The target was a bacterial DUF3024 domain-containing protein.

Target sequence: MIDNKDIISMAEVQIRSFVESKRPQDIEVRKKLDFGYSWDGQTALLFEIRPQWNNPAHILHIEFAKIKYIKSSKQWKLYWRRASGKWEAYEPIPSSDNLQELITEISHDGYGCFFG

Starting minibinder sequence: RLYFRLRSVTSERDGDDYNVRVIVRIEDDDENYYYVTISHTVRYELGSSETLSLRRNGIDYTIEFYFGTDGLWVSVKVSAGDAERQFFRQLEYQ

Here is the predicted structure of the unmutated complex.
Amino acid sequence: MIDNKDIISMAEVQIRSFVESKRPQDIEVRKKLDFGYSWDGQTALLFEIRPQWNNPAHILHIEFAKIKYIKSSKQWKLYWRRASGKWEAYEPIPSSDNLQELITEISHDGYGCFFG
Amino acid sequence: RLYFRLRSVTSERDGDDYNVRVIVRIEDDDENYYYVTISHTVRYELGSSETLSLRRNGIDYTIEFYFGTDGLWVSVKVSAGDAERQFFRQLEYQ
């Protein structure tokens, strides 16, 4: 049985790998759009990185996905951000004991919740 | 208040032309929504860009097409009054 510490330590690698796969390779595009994440040991926030159009010295982080680990159940919870800015549980798969399943769902984005 | 979401960006290649279809979802505070479909053809040229601007039902759309080294990048800016949103999509070359 894998304990919480092992699950958490493996998680950031999976998240970082996904975010790296989204980063534009074209240098001119990367000036306008990049991707990043934050990770506090329990919660990942995935975000787009963009200069503000009318003030390009101001860099925006536009969060699009939240993934939170619940130690008591050993489950990951997935949230998406509505156009209003509110976080909501991702109803198609709101939780999973398999983080990669949630990452795959984000990548596929079959309902336009994460990238739309 | 209006909210904007990008439903899809797809393309079909016909010779050196990419026929791009953009579908935007327009929502209001009462969860009512409708879709706007915008189609435009751009000719492949690595490193080139093209901008399409149009207005429908009081909503302004600015769509930029850029042929990057890793694909056709489509930027969709949607605005109405103070509401504004910008989306990006990478389409793989065909």

Every structure and binding outcome here came from prediction, and none from measurement.

The first design combined the swaps L6H and Y66K, which presumably made it a far poorer binder than the running best, the starting sequence. Binder L6, on strand 1, had rested against target G116, while binder Y66, on strand 5, had hydrogen-bonded to target D26 and packed against D26, E28 and V29. The variant could not be placed reliably on the target. Both swaps traded packing surface for more polar chemistry, and either may have been responsible.

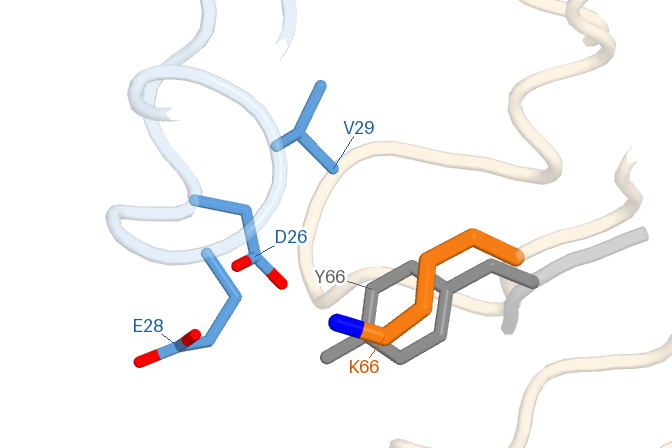
Binder swap Y66K beside target D26, E28 and V29, with the old side chain gray, the new one orange and target residues blue. The close-ups each come from a single predicted structure, whose polar contacts are dashed; the text goes by what most predictions agree on, which may be fewer bonds.

With G68E and K77E, predicted affinity declined steeply. Binder G68, on strand 5, had only grazed target D26, as binder K77, on strand 6, had grazed target W53. No dependable binding arrangement emerged for the variant. A glutamate in place of glycine could have crowded and repelled D26, although the charge reversal at 77 was equally suspect.

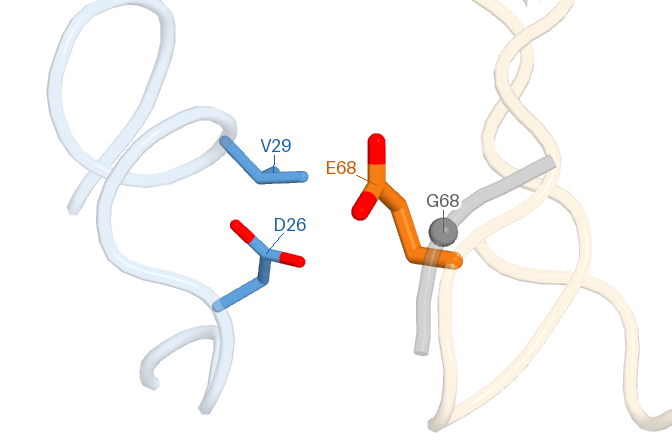
Binder swap G68E with target D26 and V29.

The I63V design came out level with the running best in predicted affinity. This strand 5 position made no lasting target contact with either side chain. Hydrogen bonds from binder T69 to target D26 and from binder D70 to the D26 backbone disappeared, apparently at little cost. The swap was not kept.

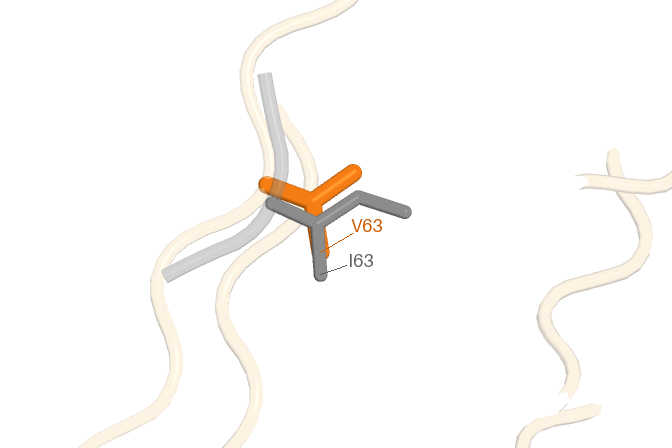
Binder swap I63V, with no target residue near enough to draw.

For T62E, binding was expected to be stronger than the running best's. Neither threonine nor glutamate at this strand 5 position touched the target consistently, so the contacts did not explain the gain. The design became the running best.

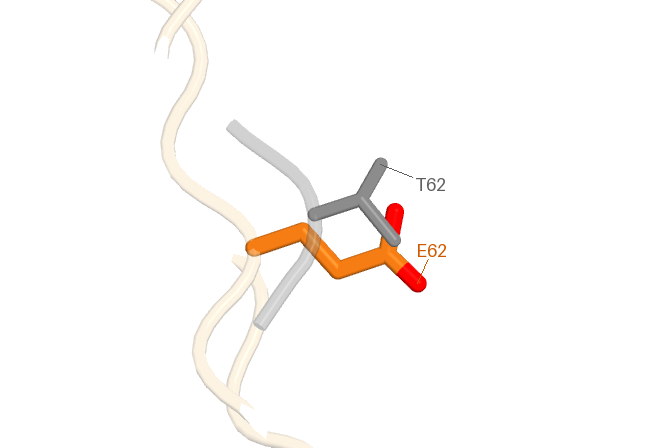
Binder swap T62E, with no target residue within drawing range.

Together, E84R and R89A, both on strand 7, presumably made the binder superior to the running best. Binder E84 had lacked a stable contact, whereas R84 lay against target W53, an indole ring being a good partner for a long, positively charged side chain. Binder R89 had formed a salt bridge with target D109, packed against target F115 and hydrogen-bonded to its backbone; alanine did none of this. The pair could evidently spare those contacts, though neither swap could be credited alone. Both were carried forward.

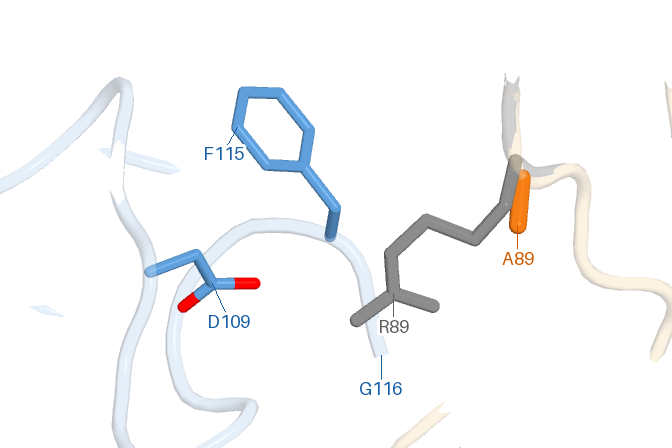
Binder swap R89A with target D109, F115 and G116.

For the Y3F variant, predicted affinity held steady. On strand 1, binder Y3 had covered target A83 and S84, and phenylalanine retained only the A83 contact. The tyrosine hydroxyl seemed to contribute little, and the running best was unchanged.

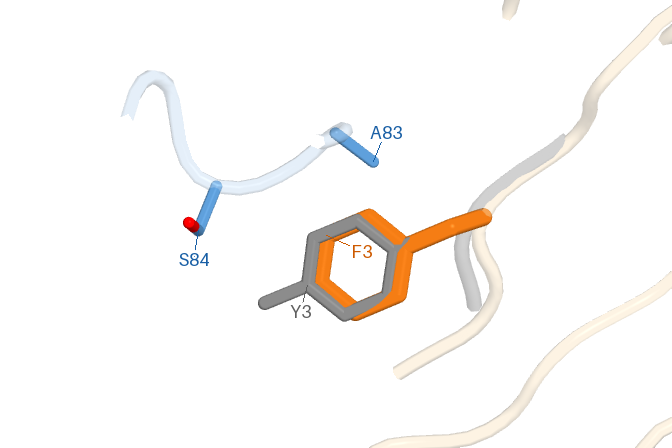
Binder swap Y3F with target A83 and S84.

W73R sent predicted affinity sharply down. From strand 6, binder W73 had packed against target P24, V29 and L33, and with arginine the complex could no longer be modelled with confidence. Those three nonpolar residues probably suited a broad ring much better than a flexible, charged chain.

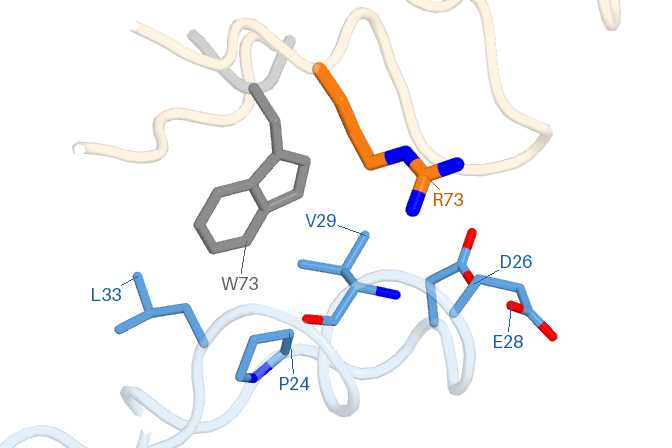
Binder swap W73R with target P24, D26, E28, V29 and L33.

With W73L, R85Y and F88Q, binding was expected to be much weaker than the running best's. Besides the nonpolar contacts of binder W73, the design put at stake the packing of binder F88, on strand 7, against target K32, L33 and R50. Binder R85 had merely brushed target W53, A83 and G116. The variant found no convincing position on the target. Removing two rings that both met L33 was a plausible cause, but the three swaps could not be separated.

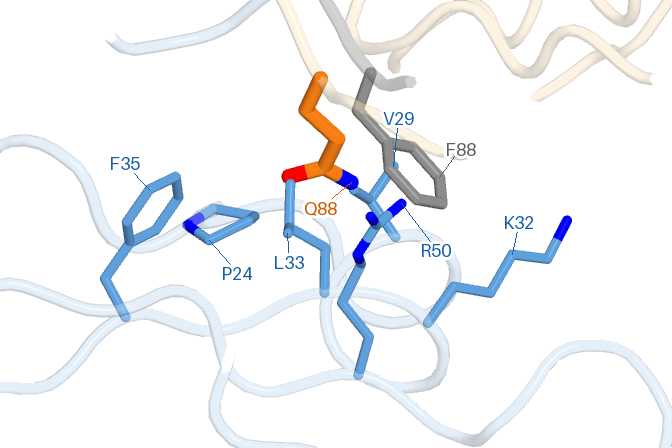
Binder swap F88Q, laid onto the earlier design's pose, with target P24, V29, K32, L33, F35 and R50.

D70H presumably left the binder far inferior to the running best. The binder's loop residue D70 had packed against target Q25 and hydrogen-bonded to its backbone, despite lying near the like charge of target D26. Histidine removed that repulsion, touched both residues, and hydrogen-bonded to Q25 and, through its own backbone, to D26. Binder W73 also gained a hydrogen bond to D26 but lost target L33, and binder Y66 lost both its hydrogen bond and its packing with D26. The local gains thus appeared to come at the neighbors' expense, and the swap was discarded.

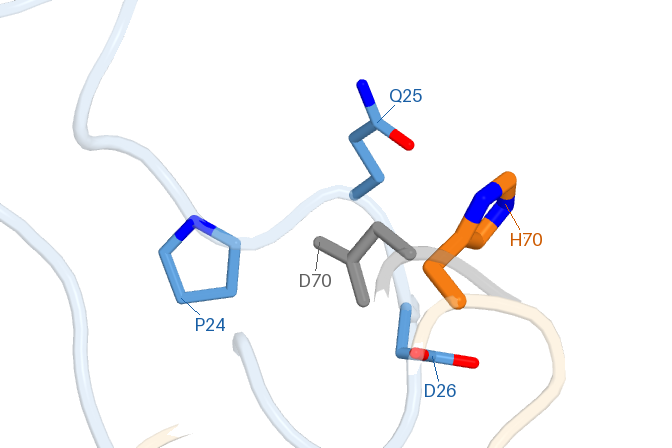
Binder swap D70H with target P24, Q25 and D26.

For R84Y, modelled affinity fell a long way. Binder R84 had lain against target W53, but tyrosine left the binder without a credible placement. Since both glutamate and arginine had been accommodated here, the site may have needed a flexible, charged side chain rather than a rigid ring.

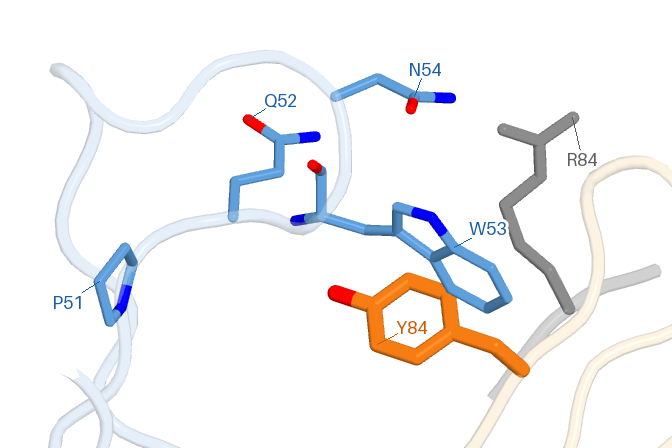
Binder swap R84Y, overlaid on the earlier design's pose, with target P51, Q52, W53 and N54.

The K77V design registered a large drop in predicted affinity. In the running best, binder K77 packed against target W53; valine made no lasting contact, and binder W73 also slipped off target L33. The short, branched side chain probably could not reach the indole, and it offered the ring no positive charge.

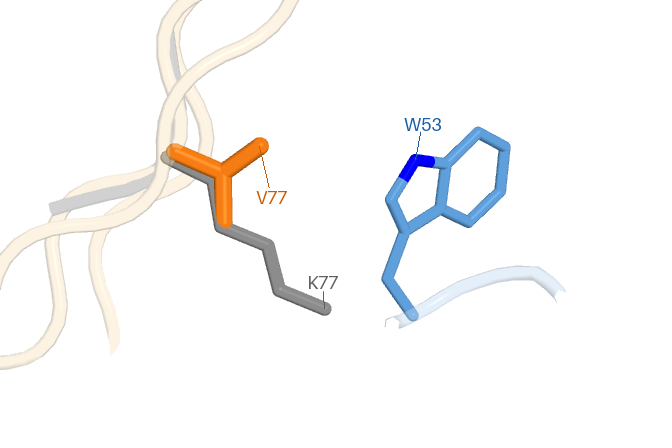
Binder swap K77V with target W53.

For R5H with V78F, binding was expected to be far weaker than the running best's. Binder R5, on strand 1, had packed against target W80, A83 and G116 and hydrogen-bonded to the backbones of target R81, G112, C113 and G116. Histidine kept only the A83 contact, lacking arginine's reach and array of donors. Binder position 78, on strand 6, just skimmed target W53 with either side chain. The lost arginine network was the likelier cause, though R5H was not tried alone.

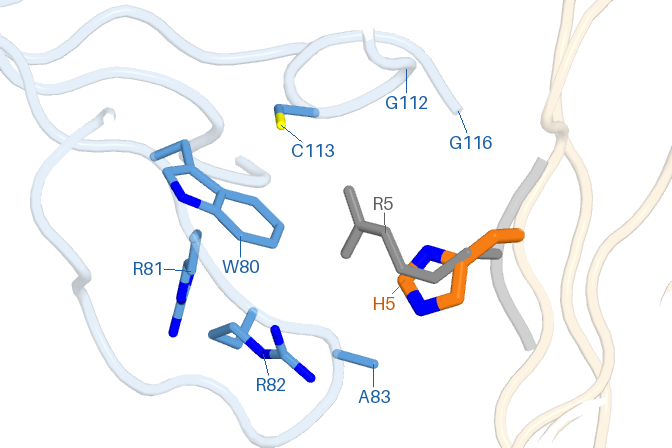
Binder swap R5H with target W80, R81, R82, A83, G112, C113 and G116.

The combination of T69S, R84K and F87K presumably made the binder superior to the running best. In the binder's loop, S69 retained the backbone hydrogen bond of T69 to target D26, and binder K84 lay against target W53 as arginine had. On strand 7, binder K87 preserved the phenylalanine's packing with target G116 and added a salt bridge to target E48, although it approached the like charge of target R50. That bridge was a plausible source of the gain, but no design isolated it. All three swaps entered the running best.

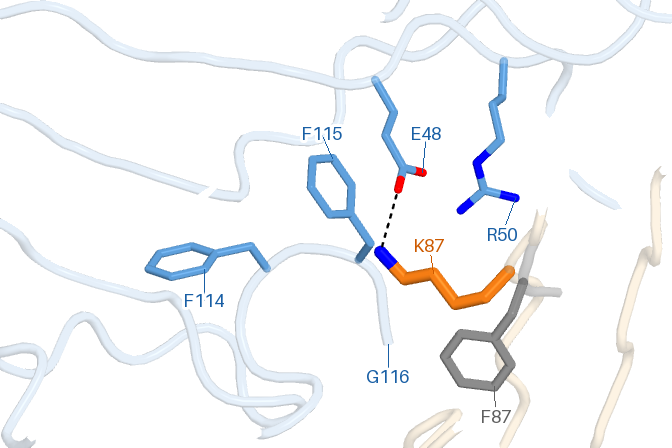
Binder swap F87K with target E48, R50, F114, F115 and G116.

When Y3F was tried on this new background, predicted affinity was essentially unchanged. Binder F3 covered both target A83 and S84, as tyrosine had, and binder S79 gained a contact with target W53. The hydroxyl again looked dispensable, but tyrosine stayed.

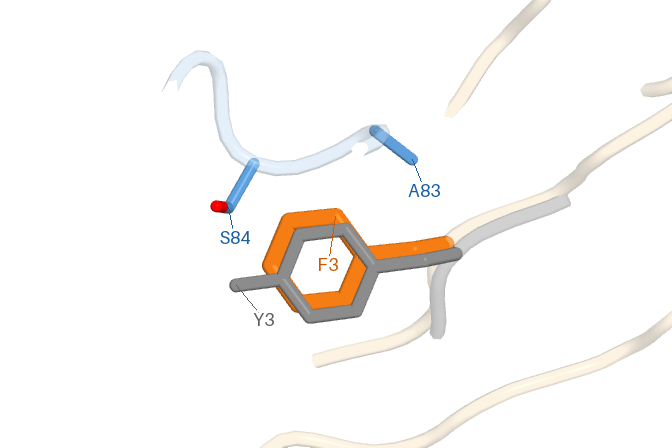
Binder swap Y3F beside target A83 and S84.

Y66E, D70G and V78W together pushed predicted affinity far down. Binder Y66 had engaged target D26, E28 and V29, binder D70 had hydrogen-bonded to the backbones of target Q25 and D26, and binder V78 had scarcely met target W53. The variant's placement was too uncertain to read contacts from. Glutamate at 66 would have faced two acidic residues, and glycine at 70 had no side chain to bond with, but the blame could not be apportioned.

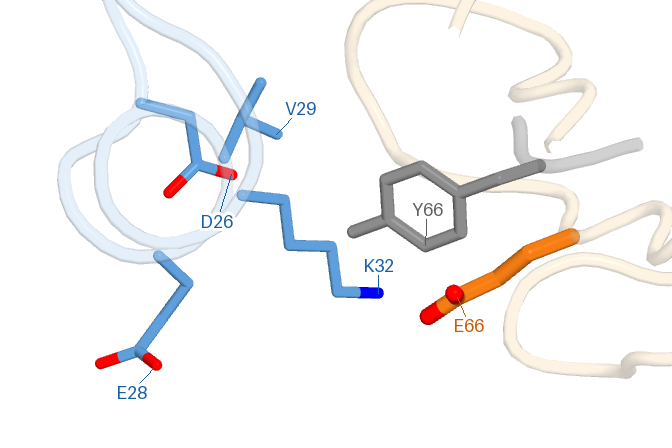
Binder swap Y66E with target D26, E28, V29 and K32.

For W73Y, binding was expected to be on par with the running best's. Binder Y73 still packed against target P24 and V29, but gave up the tryptophan's contact with L33. A smaller aromatic ring apparently sufficed, which also suggested that losing L33 did not by itself explain the D70H and K77V results. Tryptophan was retained.

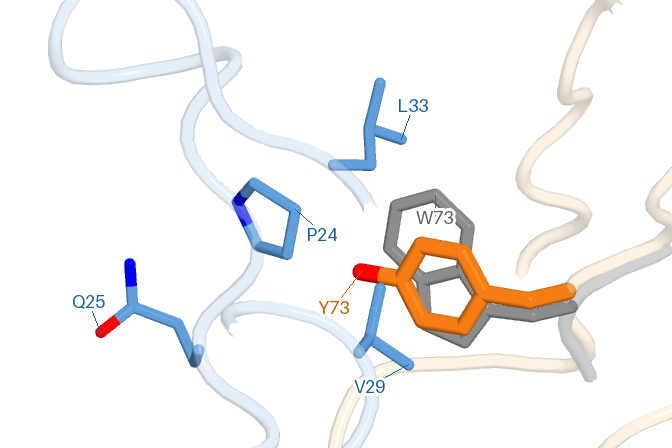
Binder swap W73Y with target P24, Q25, V29 and L33.

The best design overall was the one produced by T69S, R84K and F87K. It differed from the start by T62E, T69S, E84K, F87K and R89A, had a confidently modelled interface, and was predicted to bind far better.

Final sequence: RLYFRLRSVTSERDGDDYNVRVIVRIEDDDENYYYVTISHTVRYELGSSETLSLRRNGIDYEIEFYFGSDGLWVSVKVSAGDAKRQKFAQLEYQ

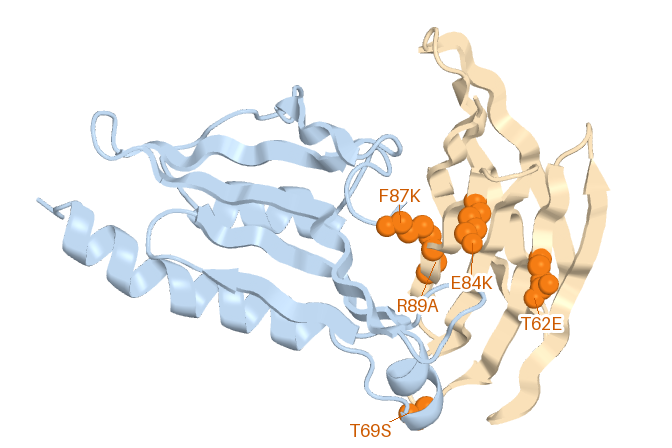
The final complex, with the target pale blue, the binder pale orange and side chains that differ from the start as orange spheres.

Against this target, the predictions favored an aromatic ring at binder position 73, tryptophan or tyrosine, over target P24 and V29, and long, positive side chains at binder 77 and 84 against target W53. They also favored binder D70 beside the target's Q25 and D26, despite the nearby like charge. Support came only from combined swaps for binder R5 bonding to the target backbone at R81, G112, C113 and G116, for binder Y66 on target D26, E28 and V29, for binder F88 on target K32, L33 and R50, and for binder K87 pairing with target E48. Glutamate at binder 62 was favored for no visible reason, while binder position 3 accepted either tyrosine or phenylalanine. The predictions argued against arginine at binder 73, histidine at 70, valine at 77 and tyrosine at 84 and, less firmly, against adding acidic side chains near target D26 and E28.